# Mutating a helical minibinder against a DUF1876 protein

The starting design was a 66-residue minibinder with two helices, modelled against a DUF1876 domain-containing protein from Coralloluteibacterium. All structures and binding outcomes here were computed, and none was measured in an assay.

Target sequence: MTERFTRHETYEDYAITIRAHRAEADAAWELRVDIANPEGVRCMPAQRIANVEGASREDVAEVGLEQARILVYEFQKYGLEHQSRPPAED

Starting design: SAELEQQLRYLWGRIDRLYEQIDEVMESGSPGSPEELESLRQQYYSAIKAYLKVLKEIAEERRAAQ

The predicted pose of the binder on its target:
């Protein structure tokens, strides 16, 4: 039976959403991580992390959250807080 | 620069397409393509890396313009 959960966190005003999915109870998790900037706009293409194992849903979610926090730090370090997907071309 | 922004746009679209292709392979339940799935994942990770590199180049360009 497919198992799913979602975790939301705000980090440095960025909105992080972790969507975890596994095919069955003893399978490893796959995570989908979305990051939106403080204006609520996606600032990265969706992230995937395969083969995540953890003793609890909290441990599993933390893998994705840690990756997202590193990316947010990179965005702030380089002054990219307002960088989003470039508009479709003119 | 317009070239870097065009690269970002291209890479985002490519990443989204790879993301969808991985989902399609996984959801089809096809047992015959573990090599295909691994190849798609490697292309996806490479594209993410390229995207982040272009972002870094844009940031460096903005700093140099100050």
């Amino acid at each position: 039976m497919t198992e799913r959960f979602t975790r939301h966190e705000t980090y440095e005003d960025y909105a992080i959403t972790i969507r975890a999915h596994r095919a069955e109870a003893d399978a490893a998790w796959e995570l989908r991580v979305d990051i939106a900037n403080p204006e609520g706009v996606r600032c990265m293409p969706a992230q995937r992390i395969a083969n995540v194992e953890g003793a609890s849903r909290e441990d599993v979610a933390e893998v994705g959250l840690e990756q997202a926090r590193i990316l947010v730090y990179e965005f702030q370090k380089y002054g990219l807080e307002h960088q989003s997907r470039p508009p479709a071309e003119d | 620069s317009a070239e870097l922004e065009q690269q970002l746009r291209y890479l985002w679209g490519r990443i989204d397409r790879l993301y969808e292709q991985i989902d399609e392979v996984m959801e089809s339940g096809s047992p015959g393509s573990p090599e295909e799935l691994e190849s798609l994942r490697q292309q996806y990770y490479s594209a993410i890396k390229a995207y982040l590199k272009v972002l870094k180049e844009i940031a460096e360009e903005r700093r140099a313009a100050q």

On the binder's first helix, W12 lay against the target's R42–P45 loop and R85, while Y19 and D23 met the target's strand residues R32 and R48. On the second helix, Y44 hydrogen-bonded to the target backbone, Y51 rested on the loop, and L52, L55, K56 and A59 faced the target helix bearing L71, F75 and Y78. Each trial mutated the best design so far, called the reference, and was compared with it.

## Trial 1: W12→F, Y19→W, Y44→F

The sequence containing W12→F, Y19→W and Y44→F was predicted to bind more loosely. The mutations shrank the ring on the target's loop, enlarged the one beside its R32 and removed the Y44 hydroxyl. No reliable pose emerged, and the loss could not be assigned to any one change.

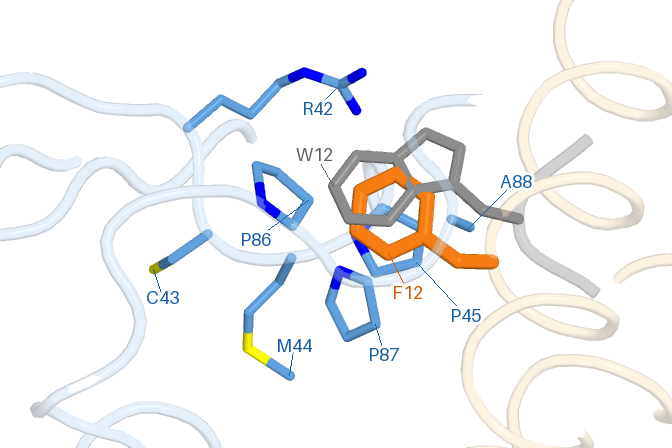
W12→F near target R42–P45 and P86–A88, with the old side chain gray, the new one orange and target residues blue. These views use one predicted model apiece and draw its polar contacts as dashes; the text goes by what most predictions agree on, which may be fewer bonds.

## Trial 2: A59→I

The binder bearing A59→I engaged the target less tightly than the reference in the model. Alanine had sat against target Y78, where a branched side chain may not fit, although the variant's placement was too uncertain to show this.

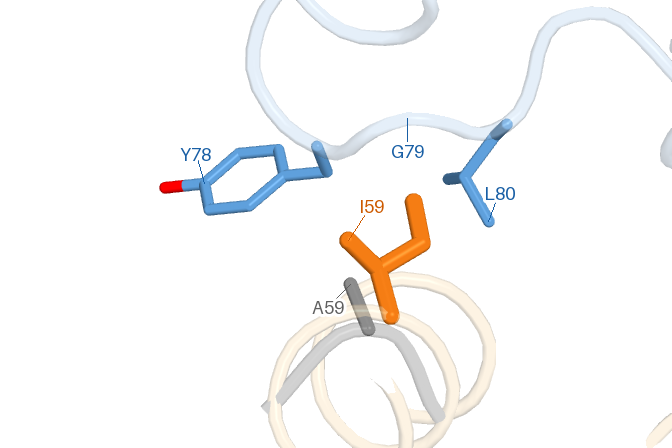
A59→I laid onto the earlier design's pose, beside target Y78, G79 and L80.

## Trial 3: E27→D, Y44→F, L52→W

The model suggested that E27→D, Y44→F and L52→W left affinity higher than before. W52 kept leucine's contacts with target M44 and L71 and also reached F75, plausibly covering more of this nonpolar patch. F44 gave up tyrosine's backbone hydrogen bonding but lay against target Q47 and R48. Position 27 had no stable contact in either form. No mutation was isolated, and all three entered the reference.

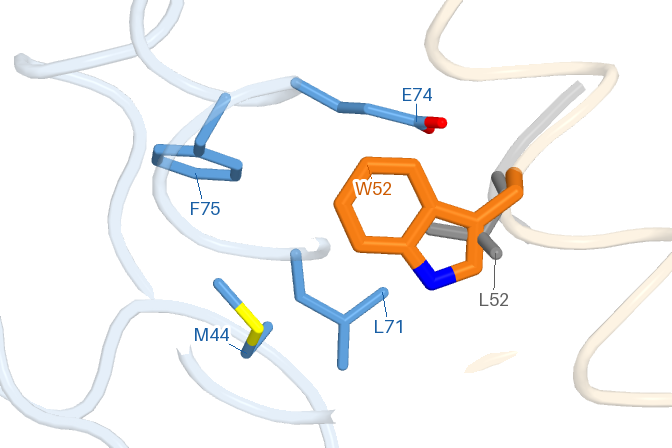
L52→W with target M44, L71, E74 and F75.

## Trial 4: W12→I, D23→S

W12→I and D23→S were examined together, and predicted binding was greatly diminished. Isoleucine removed the broad ring lying between target R42–P45 and S84–P86, and serine removed the charge paired with target R48. Either could have mattered, as the model found no dependable pose.

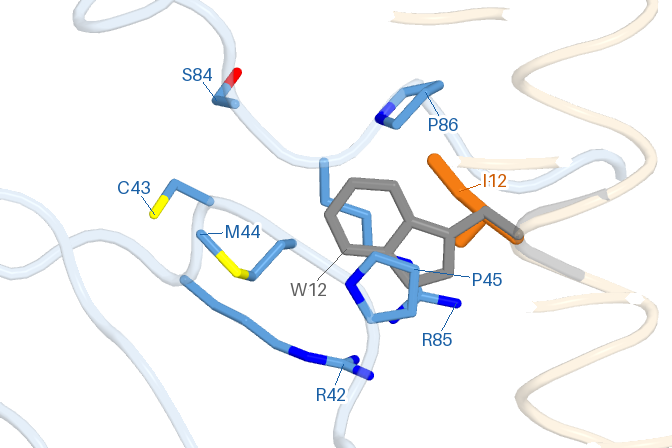
W12→I laid onto the earlier design's pose, among target R42–P45 and S84–P86.

## Trial 5: W12→F

With W12→F swapped in alone, the design became a much weaker predicted binder and could not be placed with confidence. An aromatic ring was therefore not enough. Tryptophan's larger surface was probably needed to span the two target loop segments.

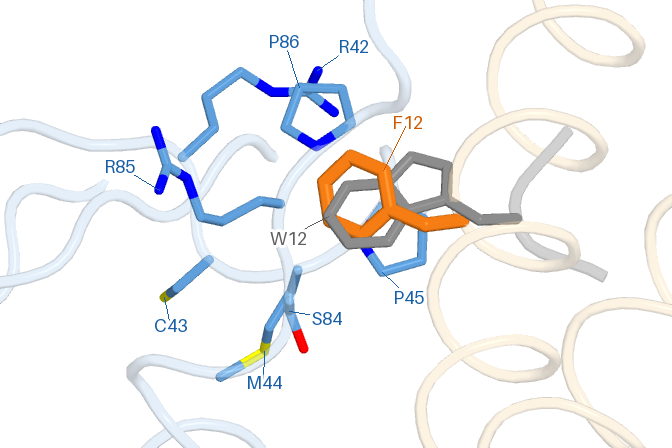
W12→F with target R42–P45 and S84–P86.

## Trial 6: Y51→W

Y51→W was highly favorable for predicted binding. In the reference, tyrosine touched only target P45, whereas tryptophan reached M44, P45 and F75. The larger ring appeared to fill a hydrophobic space between the target's loop and helix, next to binder W52. This mutation was carried forward.

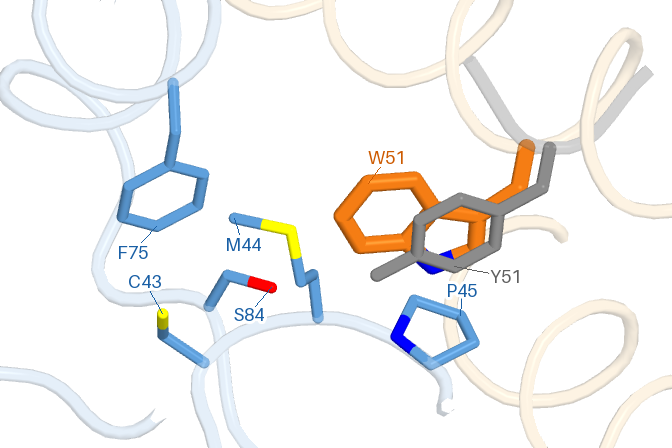
Y51→W with target C43, M44, P45, F75 and S84.

## Trial 7: W12→D

The sequence containing W12→D bound more loosely in the model. Tryptophan had covered target R42–P45 and R85–P87, but aspartate only grazed P45. It formed no salt bridge with either nearby arginine, suggesting that this site rewarded surface coverage over complementary charge.

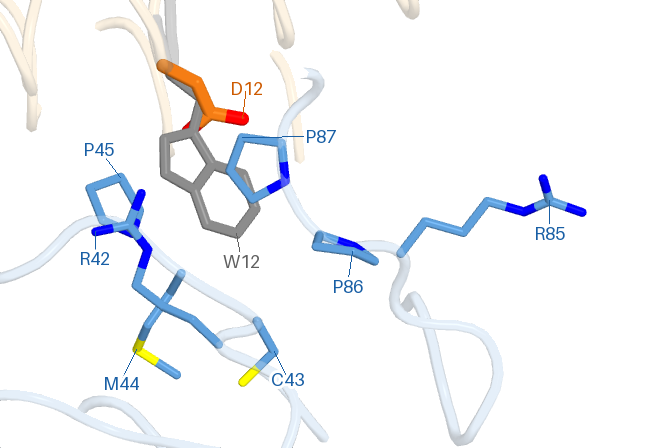
W12→D with target R42–P45 and R85–P87.

## Trial 8: E5→R, A59→I

The binder bearing E5→R and A59→I was predicted to engage the target far less tightly than the reference. One mutation reversed a charge that only brushed target H82, and the other again added bulk against target Y78. Without a trustworthy pose, contacts offered no explanation.

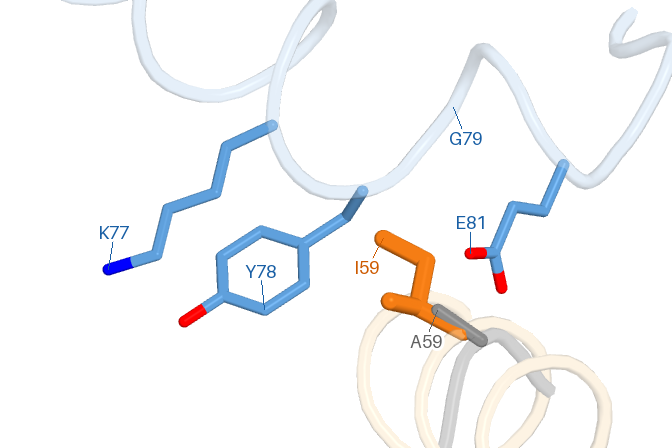
A59→I laid onto the earlier design's pose, near target K77, Y78, G79 and E81.

## Trial 9: A59→I

The model suggested that A59→I alone left affinity far lower than before. Isoleucine touched target E74 as well as Y78, but the binder shifted. Its I22 and D23 lost target R48, and its M26 lost target E30. Extra bulk at one end of the interface seemed to dislodge the other.

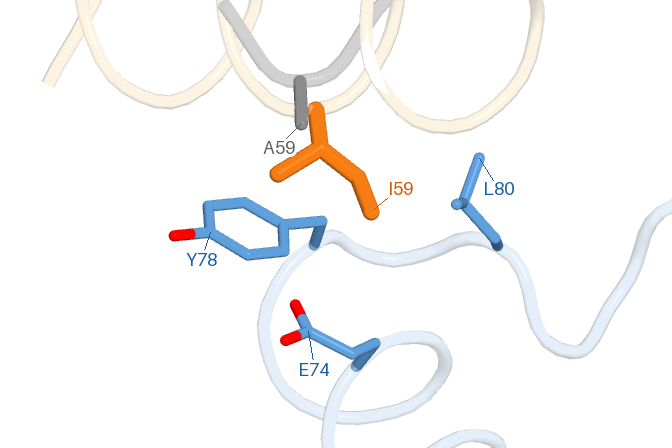
A59→I with target E74, Y78 and L80, the old binder laid onto the new pose.

## Trial 10: F44→M, Y45→Q, W52→Y

F44→M, Y45→Q and W52→Y were examined together, and computed binding was diminished. Y52 hydrogen-bonded to target E74 but lost M44 and F75. Binder M44 kept target R48 and lost Q47, position 45 stayed marginal, and the pose shifted. Reduced nonpolar packing was a plausible cause, though the mutations were not separated.

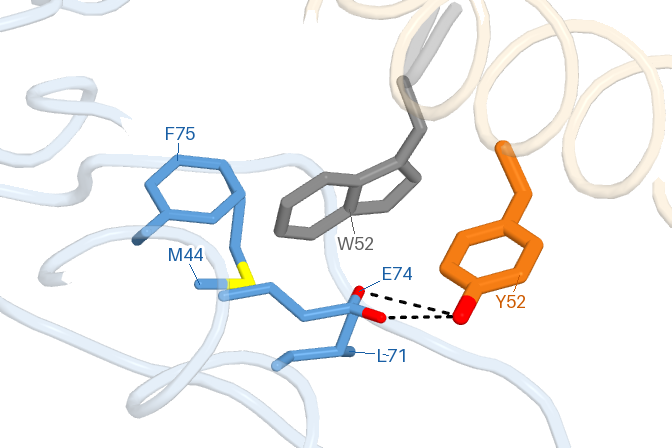
W52→Y with target M44, L71, E74 and F75.

## Trial 11: R63→L

With R63→L swapped in, the design was predicted to bind about as well as the reference, which was retained. Neither side chain made lasting contact with the target, so the added hydrophobic surface apparently had nothing to bury against.

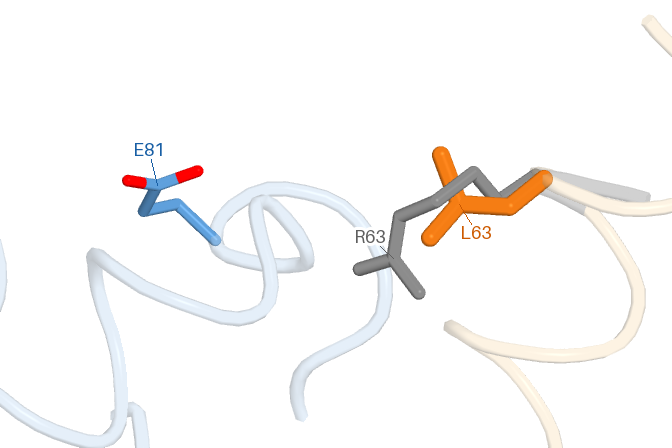
R63→L near target E81.

## Trial 12: L8→R, I48→N

The pair L8→R and I48→N was unfavorable for predicted binding. Arginine lost leucine's contact with target H82. Asparagine hydrogen-bonded to target Q47, which isoleucine had only skimmed. That bond may not have repaid the loss of two nonpolar side chains, which could also have supported the binder's own fold.

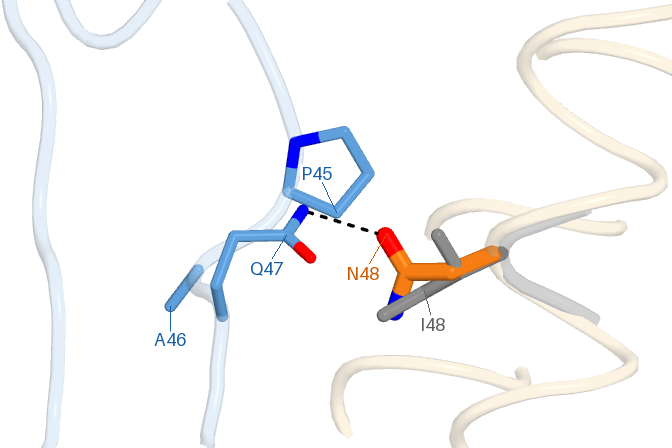
I48→N with target P45, A46 and Q47.

## Trial 13: L8→R, Y19→W

The sequence containing L8→R and Y19→W was predicted to bind far more loosely. R8 traded target H82 for a hydrogen bond to Q83. W19 kept tyrosine's contacts with target R32, A46 and R48 and hydrogen-bonded to the A46 backbone. However, binder D23 lost its salt bridges to those arginines, I22 lost target R48, and binder R41 approached R48, a like charge. These changes may have outweighed the new bonds.

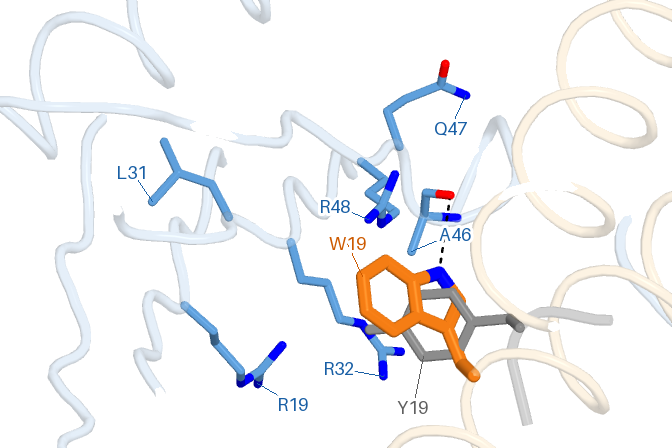
Y19→W with target R19, L31, R32 and A46–R48.

## Trial 14: K56→P

The binder bearing K56→P engaged the target about as tightly as the reference in the model, and was not adopted. Both residues rested on target Y78, suggesting that lysine's charge contributed little. Proline usually destabilizes helices, so this tolerance warranted caution.

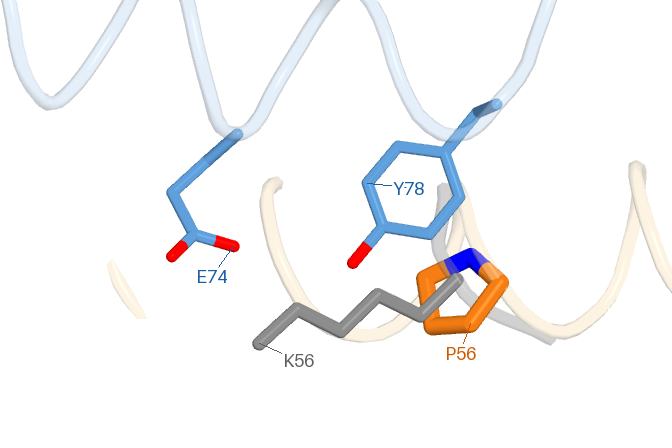
K56→P with target E74 and Y78.

## Trial 15: E5→R, Y19→W

The model suggested that E5→R with Y19→W left affinity far lower than before. Position 5 stayed peripheral, brushing target P86 instead of H82, and W19 again bonded to the target's A46 backbone. Binder D27 gained a salt bridge with target R4, while W12, D23 and M26 lost target P87, R48 and E30, respectively. These exchanges did not clearly explain so large a drop.

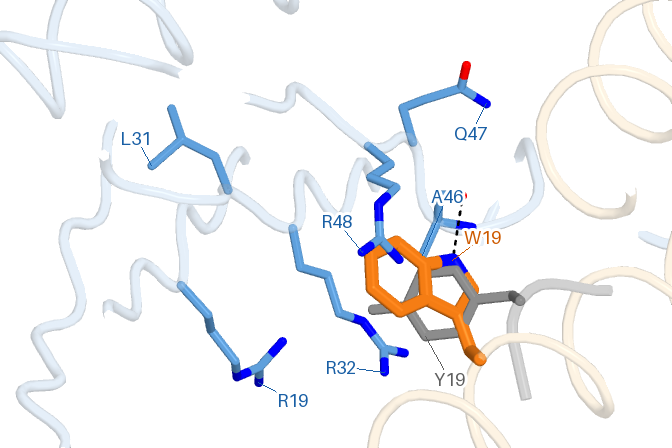
Y19→W beside target R19, L31, R32 and A46–R48.

## Trial 16: Y19→W, I22→V

Y19→W and I22→V were examined together, and predicted binding was enhanced. W19 made the same contacts as in trials 13 and 15, while the smaller V22 left target R48 and lightly touched H21 and E30. Binder I48 and W52 gained contact with target Q47, although D23 lost its salt bridges.

Valine may have made room for the tryptophan, or the arginines introduced in those earlier trials may have caused their losses. Neither mutation was tried alone, and both entered the reference.

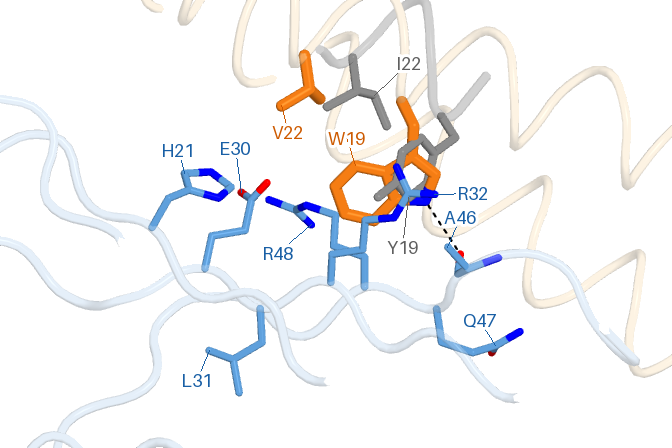
Y19→W and I22→V with target H21, E30–R32 and A46–R48.

## Trial 17: L8→R, A59→I

With L8→R and A59→I swapped in, the design became a much weaker predicted binder. R8 hydrogen-bonded to target Q83, whereas leucine had only grazed S84. I59 again touched target E74 and Y78, and binder W52 lost target M44, E74 and F75. This was consistent with isoleucine propping the second helix away, though R8 may have contributed.

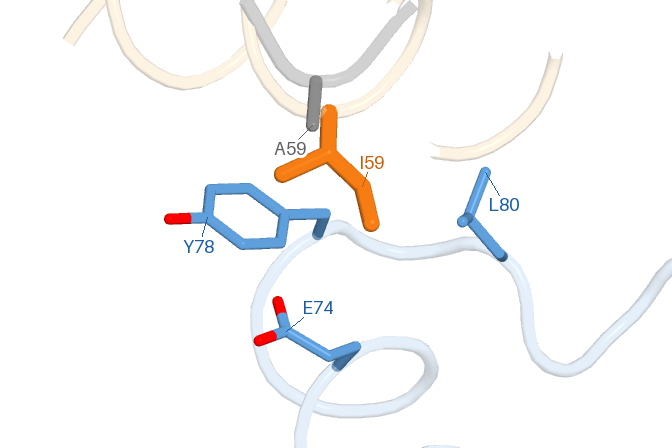
A59→I with target E74, Y78 and L80, the old binder laid onto the new pose.

## The final design

The best design came from trial 16 and carried Y19→W, I22→V, E27→D, Y44→F, Y51→W and L52→W. It had a confidently modelled interface and was predicted to bind far better than the starting design.

Final sequence: SAELEQQLRYLWGRIDRLWEQVDEVMDSGSPGSPEELESLRQQFYSAIKAWWKVLKEIAEERRAAQ

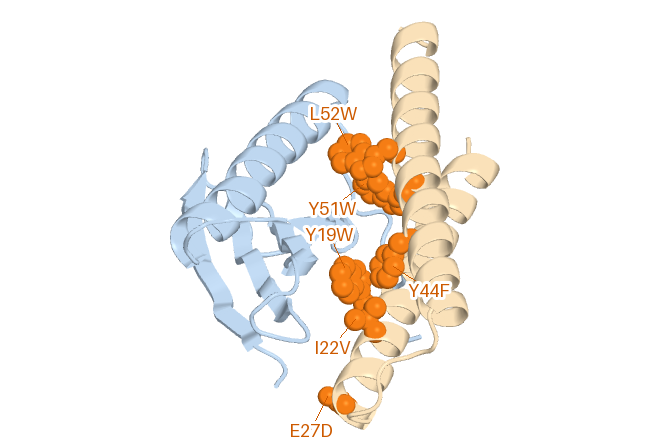
The whole final complex, with the target pale blue, the binder pale orange and side chains that differ from the start as orange spheres.

## What the target wants from a binder

The predictions favored large aromatic side chains around the target's R42–P45 loop and neighboring helix. The clearest cases were binder W12, spanning that loop and target R85–P86, and binder W51, against target M44, P45 and F75. Binder W52 extended the packing to target L71, and F44 and W19 lay against target R48, but these were introduced only in combinations. W19 was part of a gain only alongside V22.

At binder position 59, against target Y78, the predictions favored small alanine over isoleucine. They also argued against smaller residues at position 12. Every variant with arginine at position 5 or 8 was predicted to bind worse, although each carried another mutation. The substitutions at positions 56 and 63 made little difference.

Binder D16 paired with target R42 in the final model, but the D23 salt bridges proved dispensable, and new hydrogen bonds often accompanied predicted losses. Overall, the predictions favored broad nonpolar coverage that left both binder helices seated on the target.